Biochemist: The target is a bacterial stress-response A/B barrel domain-containing protein: MIRHIVMFSAKTPADLAAVRDGLAILGGIPHARRFEVGTNTKRDALSSDVDLIVYAEFDDEAALAAYKADPLYAESIARVRHLRDLRVVADYVVEDAVIADRRG

The starting binder is an antibody Fv, numbered sequentially along each chain: VH: EVQLVESGGGLVQPGGSLRLSCAASGFTILFYLMNWVRQAPGKGLEWVGQIENIQEGGTTHYAESVKGRFTISRDDSKNSLYLQMNSLKTEDTAVYYCARGGSDEPSVFEYWGQGTTVTVSS VL: DIVMTQTPLSLSVTPGQPASISCKSSQSLLNSNGYTLLNWVLQKPGQSPQRLIYEVSYRESGVPDRFSGSGSGTDFTLKISRVEAEDVGVYYCMQSLEYLTFGQGTKLEIK

The predicted pose of the binder on its target:
Amino acid sequence: MIRHIVMFSAKTPADLAAVRDGLAILGGIPHARRFEVGTNTKRDALSSDVDLIVYAEFDDEAALAAYKADPLYAESIARVRHLRDLRVVADYVVEDAVIADRRG
Amino acid sequence: EVQLVESGGGLVQPGGSLRLSCAASGFTILFYLMNWVRQAPGKGLEWVGQIENIQEGGTTHYAESVKGRFTISRDDSKNSLYLQMNSLKTEDTAVYYCARGGSDEPSVFEYWGQGTTVTVSS
Amino acid sequence: DIVMTQTPLSLSVTPGQPASISCKSSQSLLNSNGYTLLNWVLQKPGQSPQRLIYEVSYRESGVPDRFSGSGSGTDFTLKISRVEAEDVGVYYCMQSLEYLTFGQGTKLEIK
């Protein structure tokens, strides 16, 4: 399983809602097991650069590739590209991750 | 808000060395393509070099006129960009600007510093 | 190296009149994603450069709509529909496809 994480900022505070809404259309793409657009709370002193987080889960690389090939992916880019600033992508394979589960 | 502040300029003799700094605030410099651009007195703008963001491996690139003499680096703990200038020549006399590019696209200029002046003369 | 050529190198304009600056690149500025990486930069007297327009025609935030960019292929134009006193300075076209290359600059003055 692949976890796909993308961090965004809006160019201005006024652009934030439009960036969020443009990212939200990605949720219509059927290839992700889970899809979220989160708003960064910015409570951590180190988090001032990031406004929005896209989090998605995929069964494998083929599902991730199909997600990026979907017409809604291109439409999301078109809506967001001129309104956002930061875009940083990270993917990891869950089976390779160090995991610490807690009881309780 | 995004700000870039250059420092470290001054008077230096030909053959000398100087290190310029660019302090960034309002963004994390590591995630952005960063450039040095210079402007000789009464002349136009000239690109000096760039450092790619960390996702592209932090690779540096230089204009032919400075290659082998200048080195771009960054210090993440200080959110700062540096230009080490060695074997300086009189034609290196200029105002030096740092400029921020994009996080995932080569886009320079959204933000420019105020510049710092380097004078190379005997 | 991509060469950028601006014309004219100097403009003297009566306030309220239009101005036009031409820029030619030695090769196409189209990237692999379909974006044309042509920019216009203004340096006002005694100030740092600032971007006015990116990707041929997109105005930066806060740039008045009297500024417009156009062009395709290797030929690009910056137009100011009605020049104002605050528009004085040196205008550079610049490519950002392969590192950076600037045109020679166009100095705009008020008559």

How does it sit?

Structural biologist: Every structure and outcome here is a computed prediction, with no experiment behind it. The heavy chain covers the target strand from Asp85 to Val89, packing against Leu86 and Val88 and forming salt bridges with Arg84, Asp85 and Arg87. The light chain meets target Lys11, Arg81 and His82. This design is our first baseline.

Biochemist: Heavy-chain Phe31 rests on target Leu86 and Val88, while heavy-chain Asp104 pairs with target Arg84 and Arg87. Do leucine in place of Phe31 and asparagine in place of Asp104 weaken binding?

Structural biologist: Yes, predicted binding is far weaker, so the baseline stays. No reliable pose emerges. Losing the ring, the charge or both could be responsible.

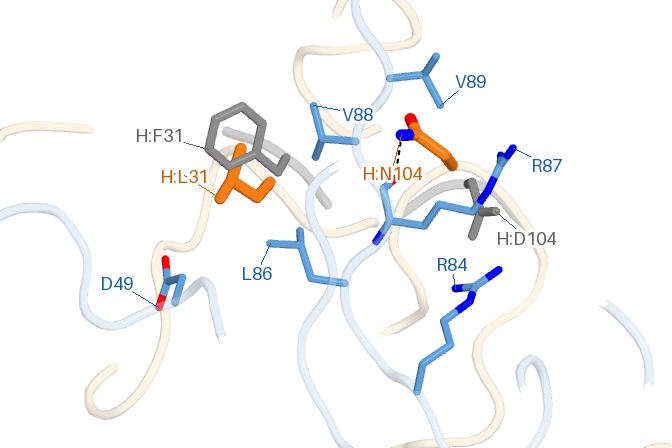
Leucine in place of heavy-chain Phe31 and asparagine in place of Asp104, with old side chains gray, new ones orange and target residues, including Arg84, Leu86, Arg87 and Val88, blue. Throughout, dashed lines are the polar contacts of just the one model drawn; the discussion ignores those that don't recur across predictions.

Biochemist: Heavy-chain Thr28 hydrogen-bonds to target Asp49, and heavy-chain Tyr32 touches target Leu86. What would you expect from asparagine in place of Thr28 and lysine in place of Tyr32?

Structural biologist: Expect much weaker binding; neither edit is kept. The variant cannot be placed confidently, but lysine may be a poor neighbour for the nonpolar leucine, and asparagine may alter the hydrogen-bond geometry.

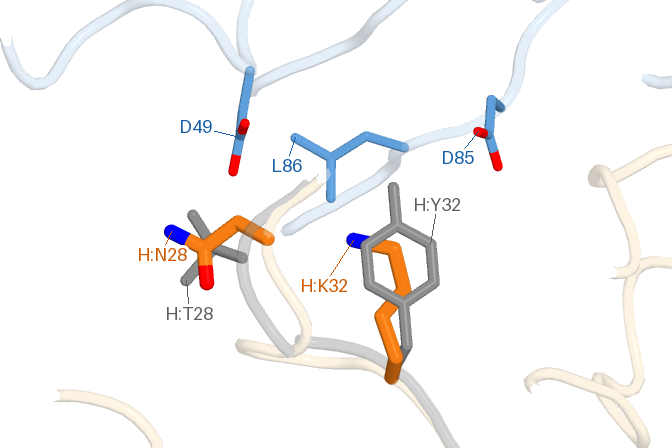
Asparagine in place of heavy-chain Thr28 and lysine in place of Tyr32, near target Asp49 and Leu86.

Biochemist: Heavy-chain Glu105 and Glu110 make no lasting target contact. Is arginine in place of Glu105, with alanine in place of Glu110, beneficial, detrimental or neutral?

Structural biologist: Strongly detrimental in the prediction, so both are dropped. Contacts don't explain it, and the pose is uncertain. Perhaps a more positive loop suits this arginine-rich surface poorly.

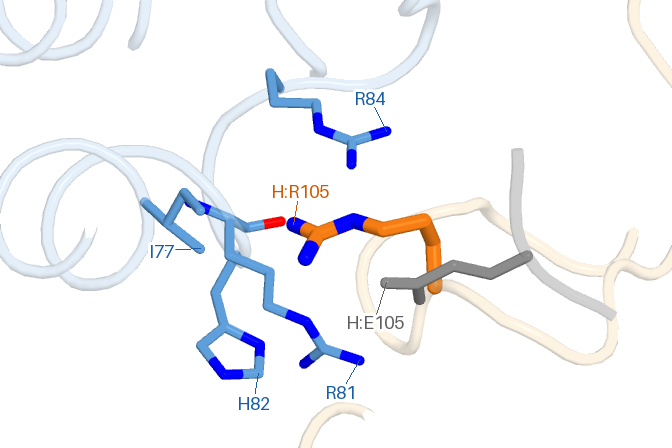
Arginine in place of heavy-chain Glu105, with target Arg81, His82 and Arg84.

Biochemist: Light-chain Tyr54 hydrogen-bonds to target Lys11 and His82. Is serine in its place bad news, together with leucine in place of heavy-chain Tyr32, which lies against target Leu86?

Structural biologist: Yes, modelled binding is weaker, and the baseline stands. With no dependable pose, I can only suggest that the smaller side chains fail to reach what the rings do.

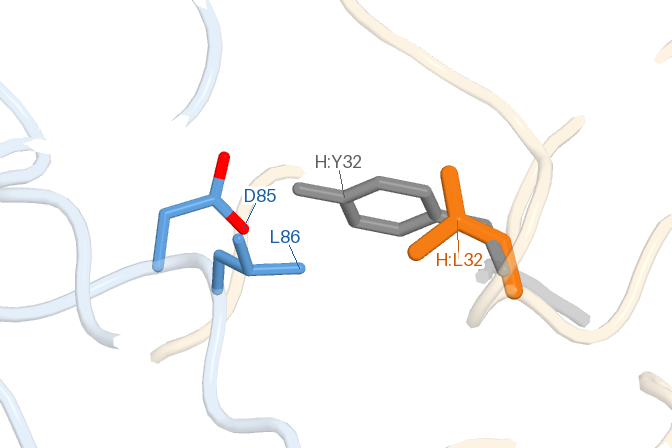
Leucine in place of heavy-chain Tyr32, beside target Asp85 and Leu86.

Biochemist: Neither heavy-chain Glu52 nor Pro106 touches the target consistently. With glutamine in place of Glu52 and aspartate in place of Pro106, is the variant worse than the baseline?

Structural biologist: No, it is predicted to bind far better and becomes the baseline. Asp106 forms a salt bridge with target Arg87, packs against Ile77 and makes a backbone hydrogen bond to Arg81. Heavy-chain Ser107 now bonds to target Arg84, and heavy-chain Val108 settles against target Arg81 and His82, although light-chain Tyr54 loses target Lys11.

Replacing a rigid proline with an acid plausibly lets the loop fit this basic patch. Gln52 still makes no steady contact, but may contribute indirectly.

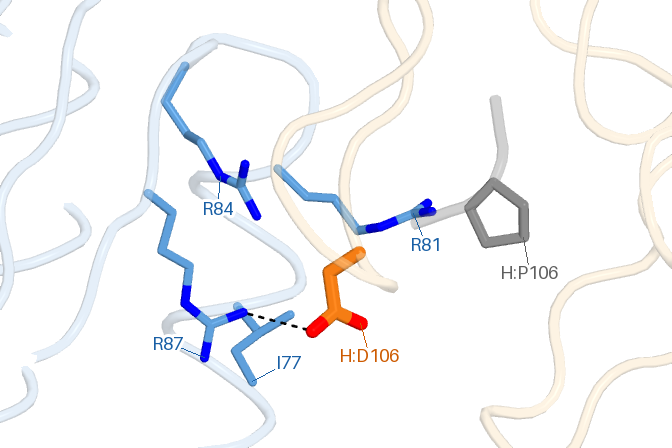
Aspartate in place of heavy-chain Pro106, with target Ile77, Arg81 and Arg87.

Biochemist: Heavy-chain Asp104 and Asp106 now both pair with target arginines. Do tyrosine in place of Asp104 and glutamine in place of Asp106 make a better or worse binder?

Structural biologist: A far worse one, as computed, so the aspartates stay. There is no trustworthy pose, probably because neutral side chains cannot supply those salt bridges.

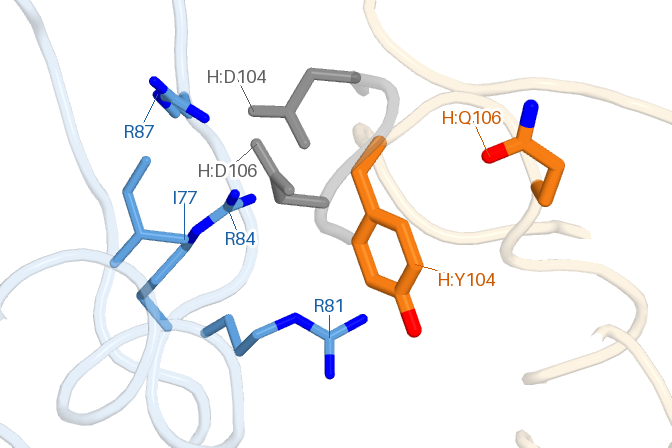
Tyrosine in place of heavy-chain Asp104 and glutamine in place of Asp106, near target Arg84 and Arg87.

Biochemist: In this baseline, heavy-chain Phe109 lies against target Lys11, His82, Arg84 and Asp85, while heavy-chain Leu30 has no stable contact. Do arginine in place of Leu30 and glutamate in place of Phe109 weaken binding?

Structural biologist: No, predicted binding is stronger, and both edits join the baseline. Glu109 still packs against target Lys11 and Asp85 and adds a salt bridge to Lys11, which also gains a hydrogen bond from light-chain Ser61. Charge pairing may outweigh the ring's broader packing. Arg30 finds no regular partner, though its effect isn't isolated.

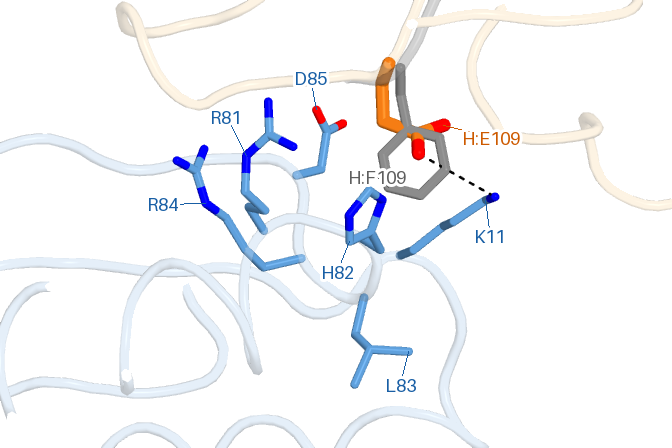
Glutamate in place of heavy-chain Phe109, with target Lys11, His82, Arg84 and Asp85.

Biochemist: Heavy-chain Tyr32 now touches target Asp85 and Leu86; light-chain Tyr54 touches and hydrogen-bonds to target His82. What would you expect from phenylalanine in place of each?

Structural biologist: Expect roughly unchanged binding; the baseline keeps its tyrosines. Both rings retain their packing. The bond to His82 goes, and heavy-chain Thr28 gains a backbone bond to target Asp49. The hydroxyls therefore seem dispensable.

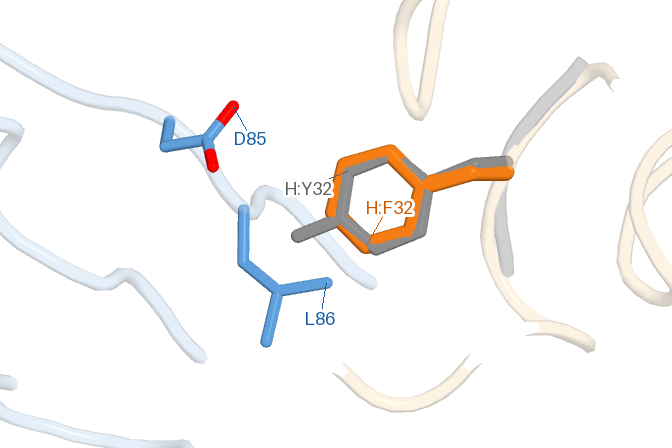
Phenylalanine in place of heavy-chain Tyr32, beside target Asp85 and Leu86.

Biochemist: Heavy-chain Gln55 touches target Val88 and bonds to Val89's backbone; heavy-chain Ser107 bonds to target Arg84. How would you label methionine in place of Gln55 with tyrosine in place of Ser107?

Structural biologist: Highly detrimental, by prediction, and not carried forward. Met55 keeps only the packing, and Tyr107 has no persistent contact. Heavy-chain Asp106 also loses target Ile77 and Arg87. Methionine cannot replace the amide's hydrogen bond, and bulky tyrosine may displace the loop.

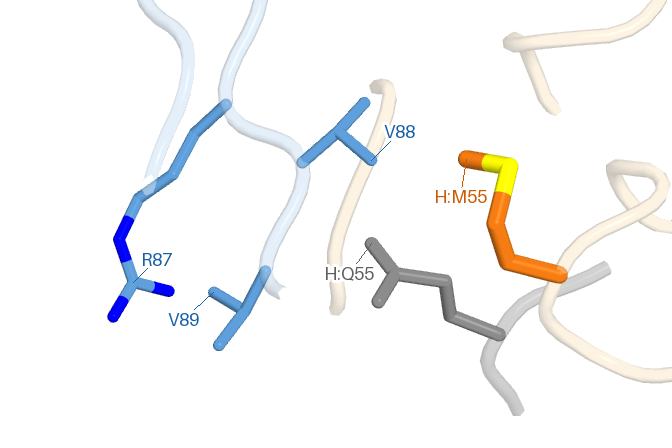
Methionine in place of heavy-chain Gln55, beside target Val88 and Val89.

Biochemist: Heavy-chain Asp106 contacts target Ile77, Arg81 and Arg87; heavy-chain Val108 rests on target Arg81 and His82. Is binding better or worse with phenylalanine in place of Asp106 and serine in place of Val108?

Structural biologist: Far worse in the model, so the baseline holds. Phe106 keeps the packing and backbone bond but lacks the salt bridge. Ser108 trades packing for hydrogen bonds to target Lys11 and Arg81's backbone, while light-chain Ser61 loses Lys11. The new bonds apparently don't compensate.

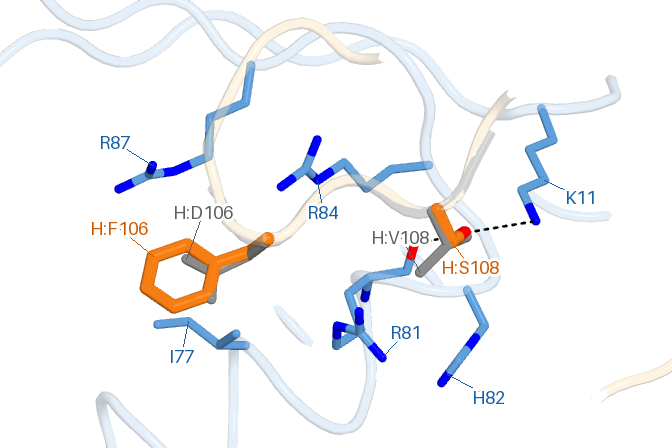
Phenylalanine in place of heavy-chain Asp106 and serine in place of Val108, with target Lys11, Ile77, Arg81 and Arg87.

Biochemist: Heavy-chain Asp104 pairs with target Arg84 and Arg87, and heavy-chain Glu109 with target Lys11. Are tryptophan in place of Asp104 and glutamine in place of Glu109 bad news?

Structural biologist: Yes, computed binding is weaker, and both acids stay. The pose shifts, leaving Trp104 without a steady partner and Gln109 with a backbone hydrogen bond to target Asp85. The lost salt bridges are the likely cost.

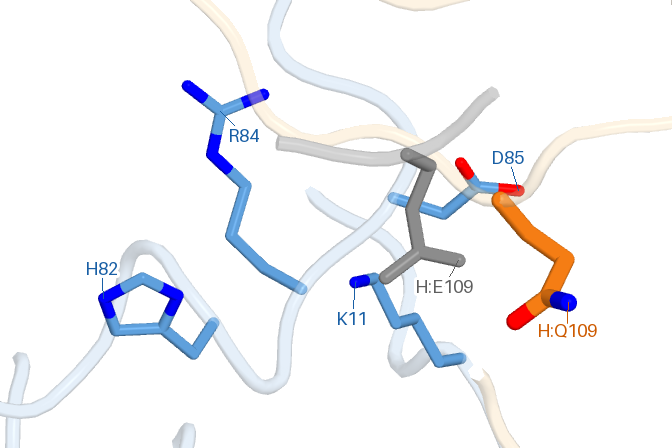
Glutamine in place of heavy-chain Glu109, near target Lys11 and Asp85.

Biochemist: Heavy-chain Ser103 touches target Leu86 and bonds to Arg87's backbone; light-chain Tyr35 touches and bonds to target Arg81. With methionine in place of Ser103 and isoleucine in place of Tyr35, is binding worse than the baseline's?

Structural biologist: Yes, it is predicted to be much worse, and neither edit is retained. No convincing pose appears. Both edits remove hydrogen-bonding hydroxyls, and methionine may also crowd the strand.

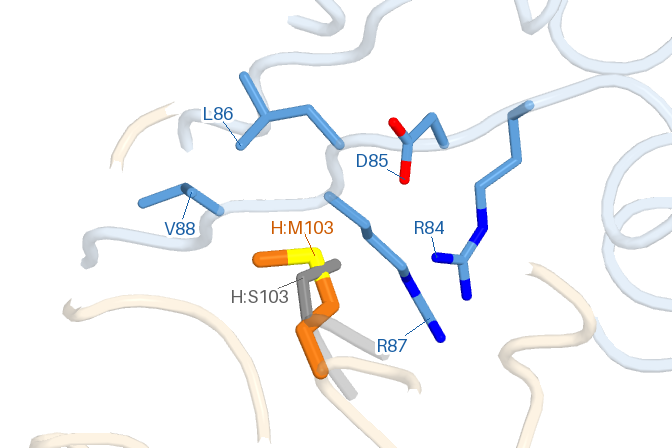
Methionine in place of heavy-chain Ser103, beside target Leu86 and Arg87.

Biochemist: Heavy-chain Phe31 covers target Leu86 and Val88, and light-chain Tyr54 meets target His82. Do isoleucine in place of Phe31 and glutamate in place of Tyr54 weaken binding?

Structural biologist: Yes, modelled binding drops sharply, so the baseline remains. The new contacts are unresolved, but each edit removes a flat ring that probably provides useful packing.

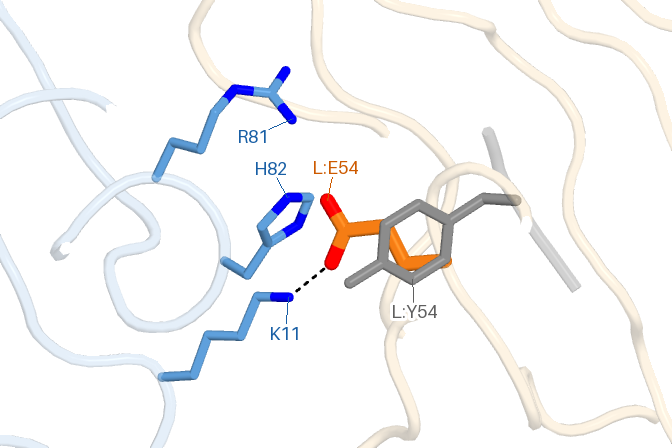
Glutamate in place of light-chain Tyr54, with target Lys11, Arg81 and His82.

Biochemist: Heavy-chain Tyr32 packs against target Asp85 and Leu86, and heavy-chain Val108 against target Arg81 and His82. What should I expect from valine in place of Tyr32 and leucine in place of Val108?

Structural biologist: Expect far weaker binding; both are discarded. The pose is unclear. Shape may matter beyond hydrophobicity, with valine too short or leucine too large.

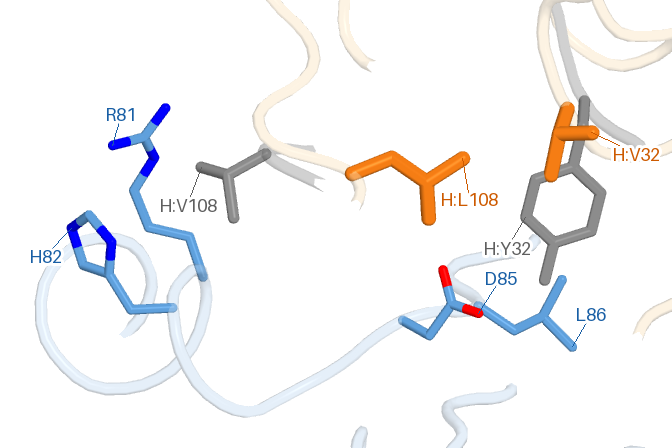
Valine in place of heavy-chain Tyr32 and leucine in place of Val108, with target Arg81, His82, Asp85 and Leu86.

Biochemist: Heavy-chain Ser103 holds the target strand at Leu86 and Arg87, and light-chain Tyr54 holds target His82. Which label fits glutamate in place of Ser103 with histidine in place of Tyr54?

Structural biologist: Severely detrimental, as predicted, so neither is adopted. His54 preserves the His82 contacts, but Glu103 disengages from the strand. Hydrogen bonds from heavy-chain Ser107 to target Arg84 and light-chain Tyr35 to target Arg81 also disappear. Glutamate may fit poorly despite the nearby arginines, though the two edits aren't separated.

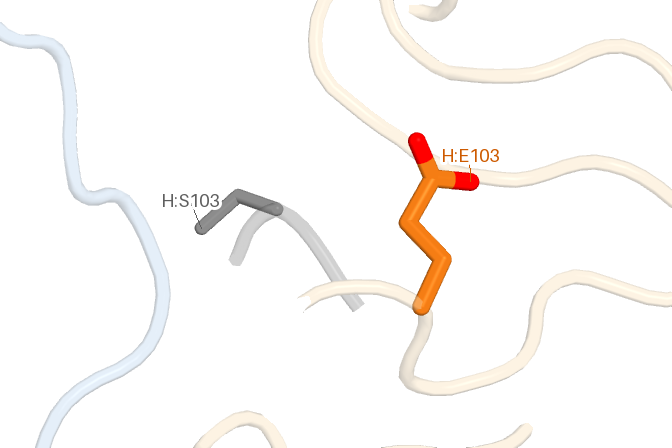
Glutamate in place of heavy-chain Ser103.

Biochemist: Which design comes out best?

Structural biologist: The one whose heavy chain has arginine in place of Leu30, glutamine in place of Glu52, aspartate in place of Pro106 and glutamate in place of Phe109: VH: EVQLVESGGGLVQPGGSLRLSCAASGFTIRFYLMNWVRQAPGKGLEWVGQIQNIQEGGTTHYAESVKGRFTISRDDSKNSLYLQMNSLKTEDTAVYYCARGGSDEDSVEEYWGQGTTVTVSS VL: DIVMTQTPLSLSVTPGQPASISCKSSQSLLNSNGYTLLNWVLQKPGQSPQRLIYEVSYRESGVPDRFSGSGSGTDFTLKISRVEAEDVGVYYCMQSLEYLTFGQGTKLEIK

It is predicted to bind far better than the start, with moderate confidence in its interface.

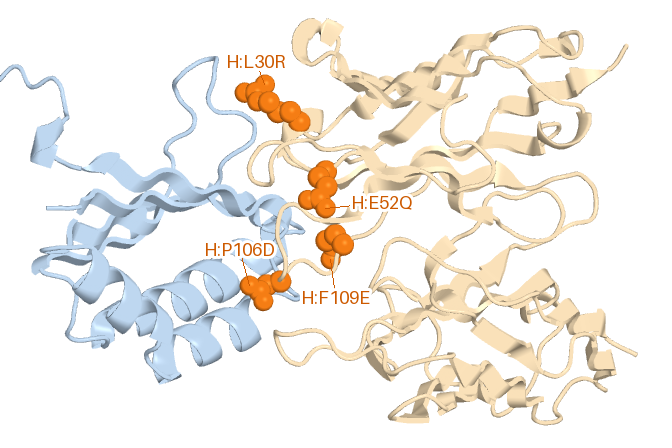
The final complex, with the target pale blue, the binder pale orange and side chains that differ from the start as orange spheres.

Biochemist: What does this target want from a binder?

Structural biologist: Because the edits come in pairs, individual preferences are inferences. The predictions favor acids at heavy-chain 104, 106 and 109, facing target Arg84, Arg87 and Lys11. Between them, they favor compact residues: hydrogen-bonding serines at 103 and 107, and valine at 108.

They also favor aromatic rings at heavy-chain 31 and 32 over target Leu86, and at light-chain 35 and 54 against target Arg81 and His82, plus an amide at heavy-chain 55 for target Val89's backbone. Avoid neutralizing the acidic loop, making it more positive, enlarging its small residues or trading the rings at those four positions for nonaromatic side chains.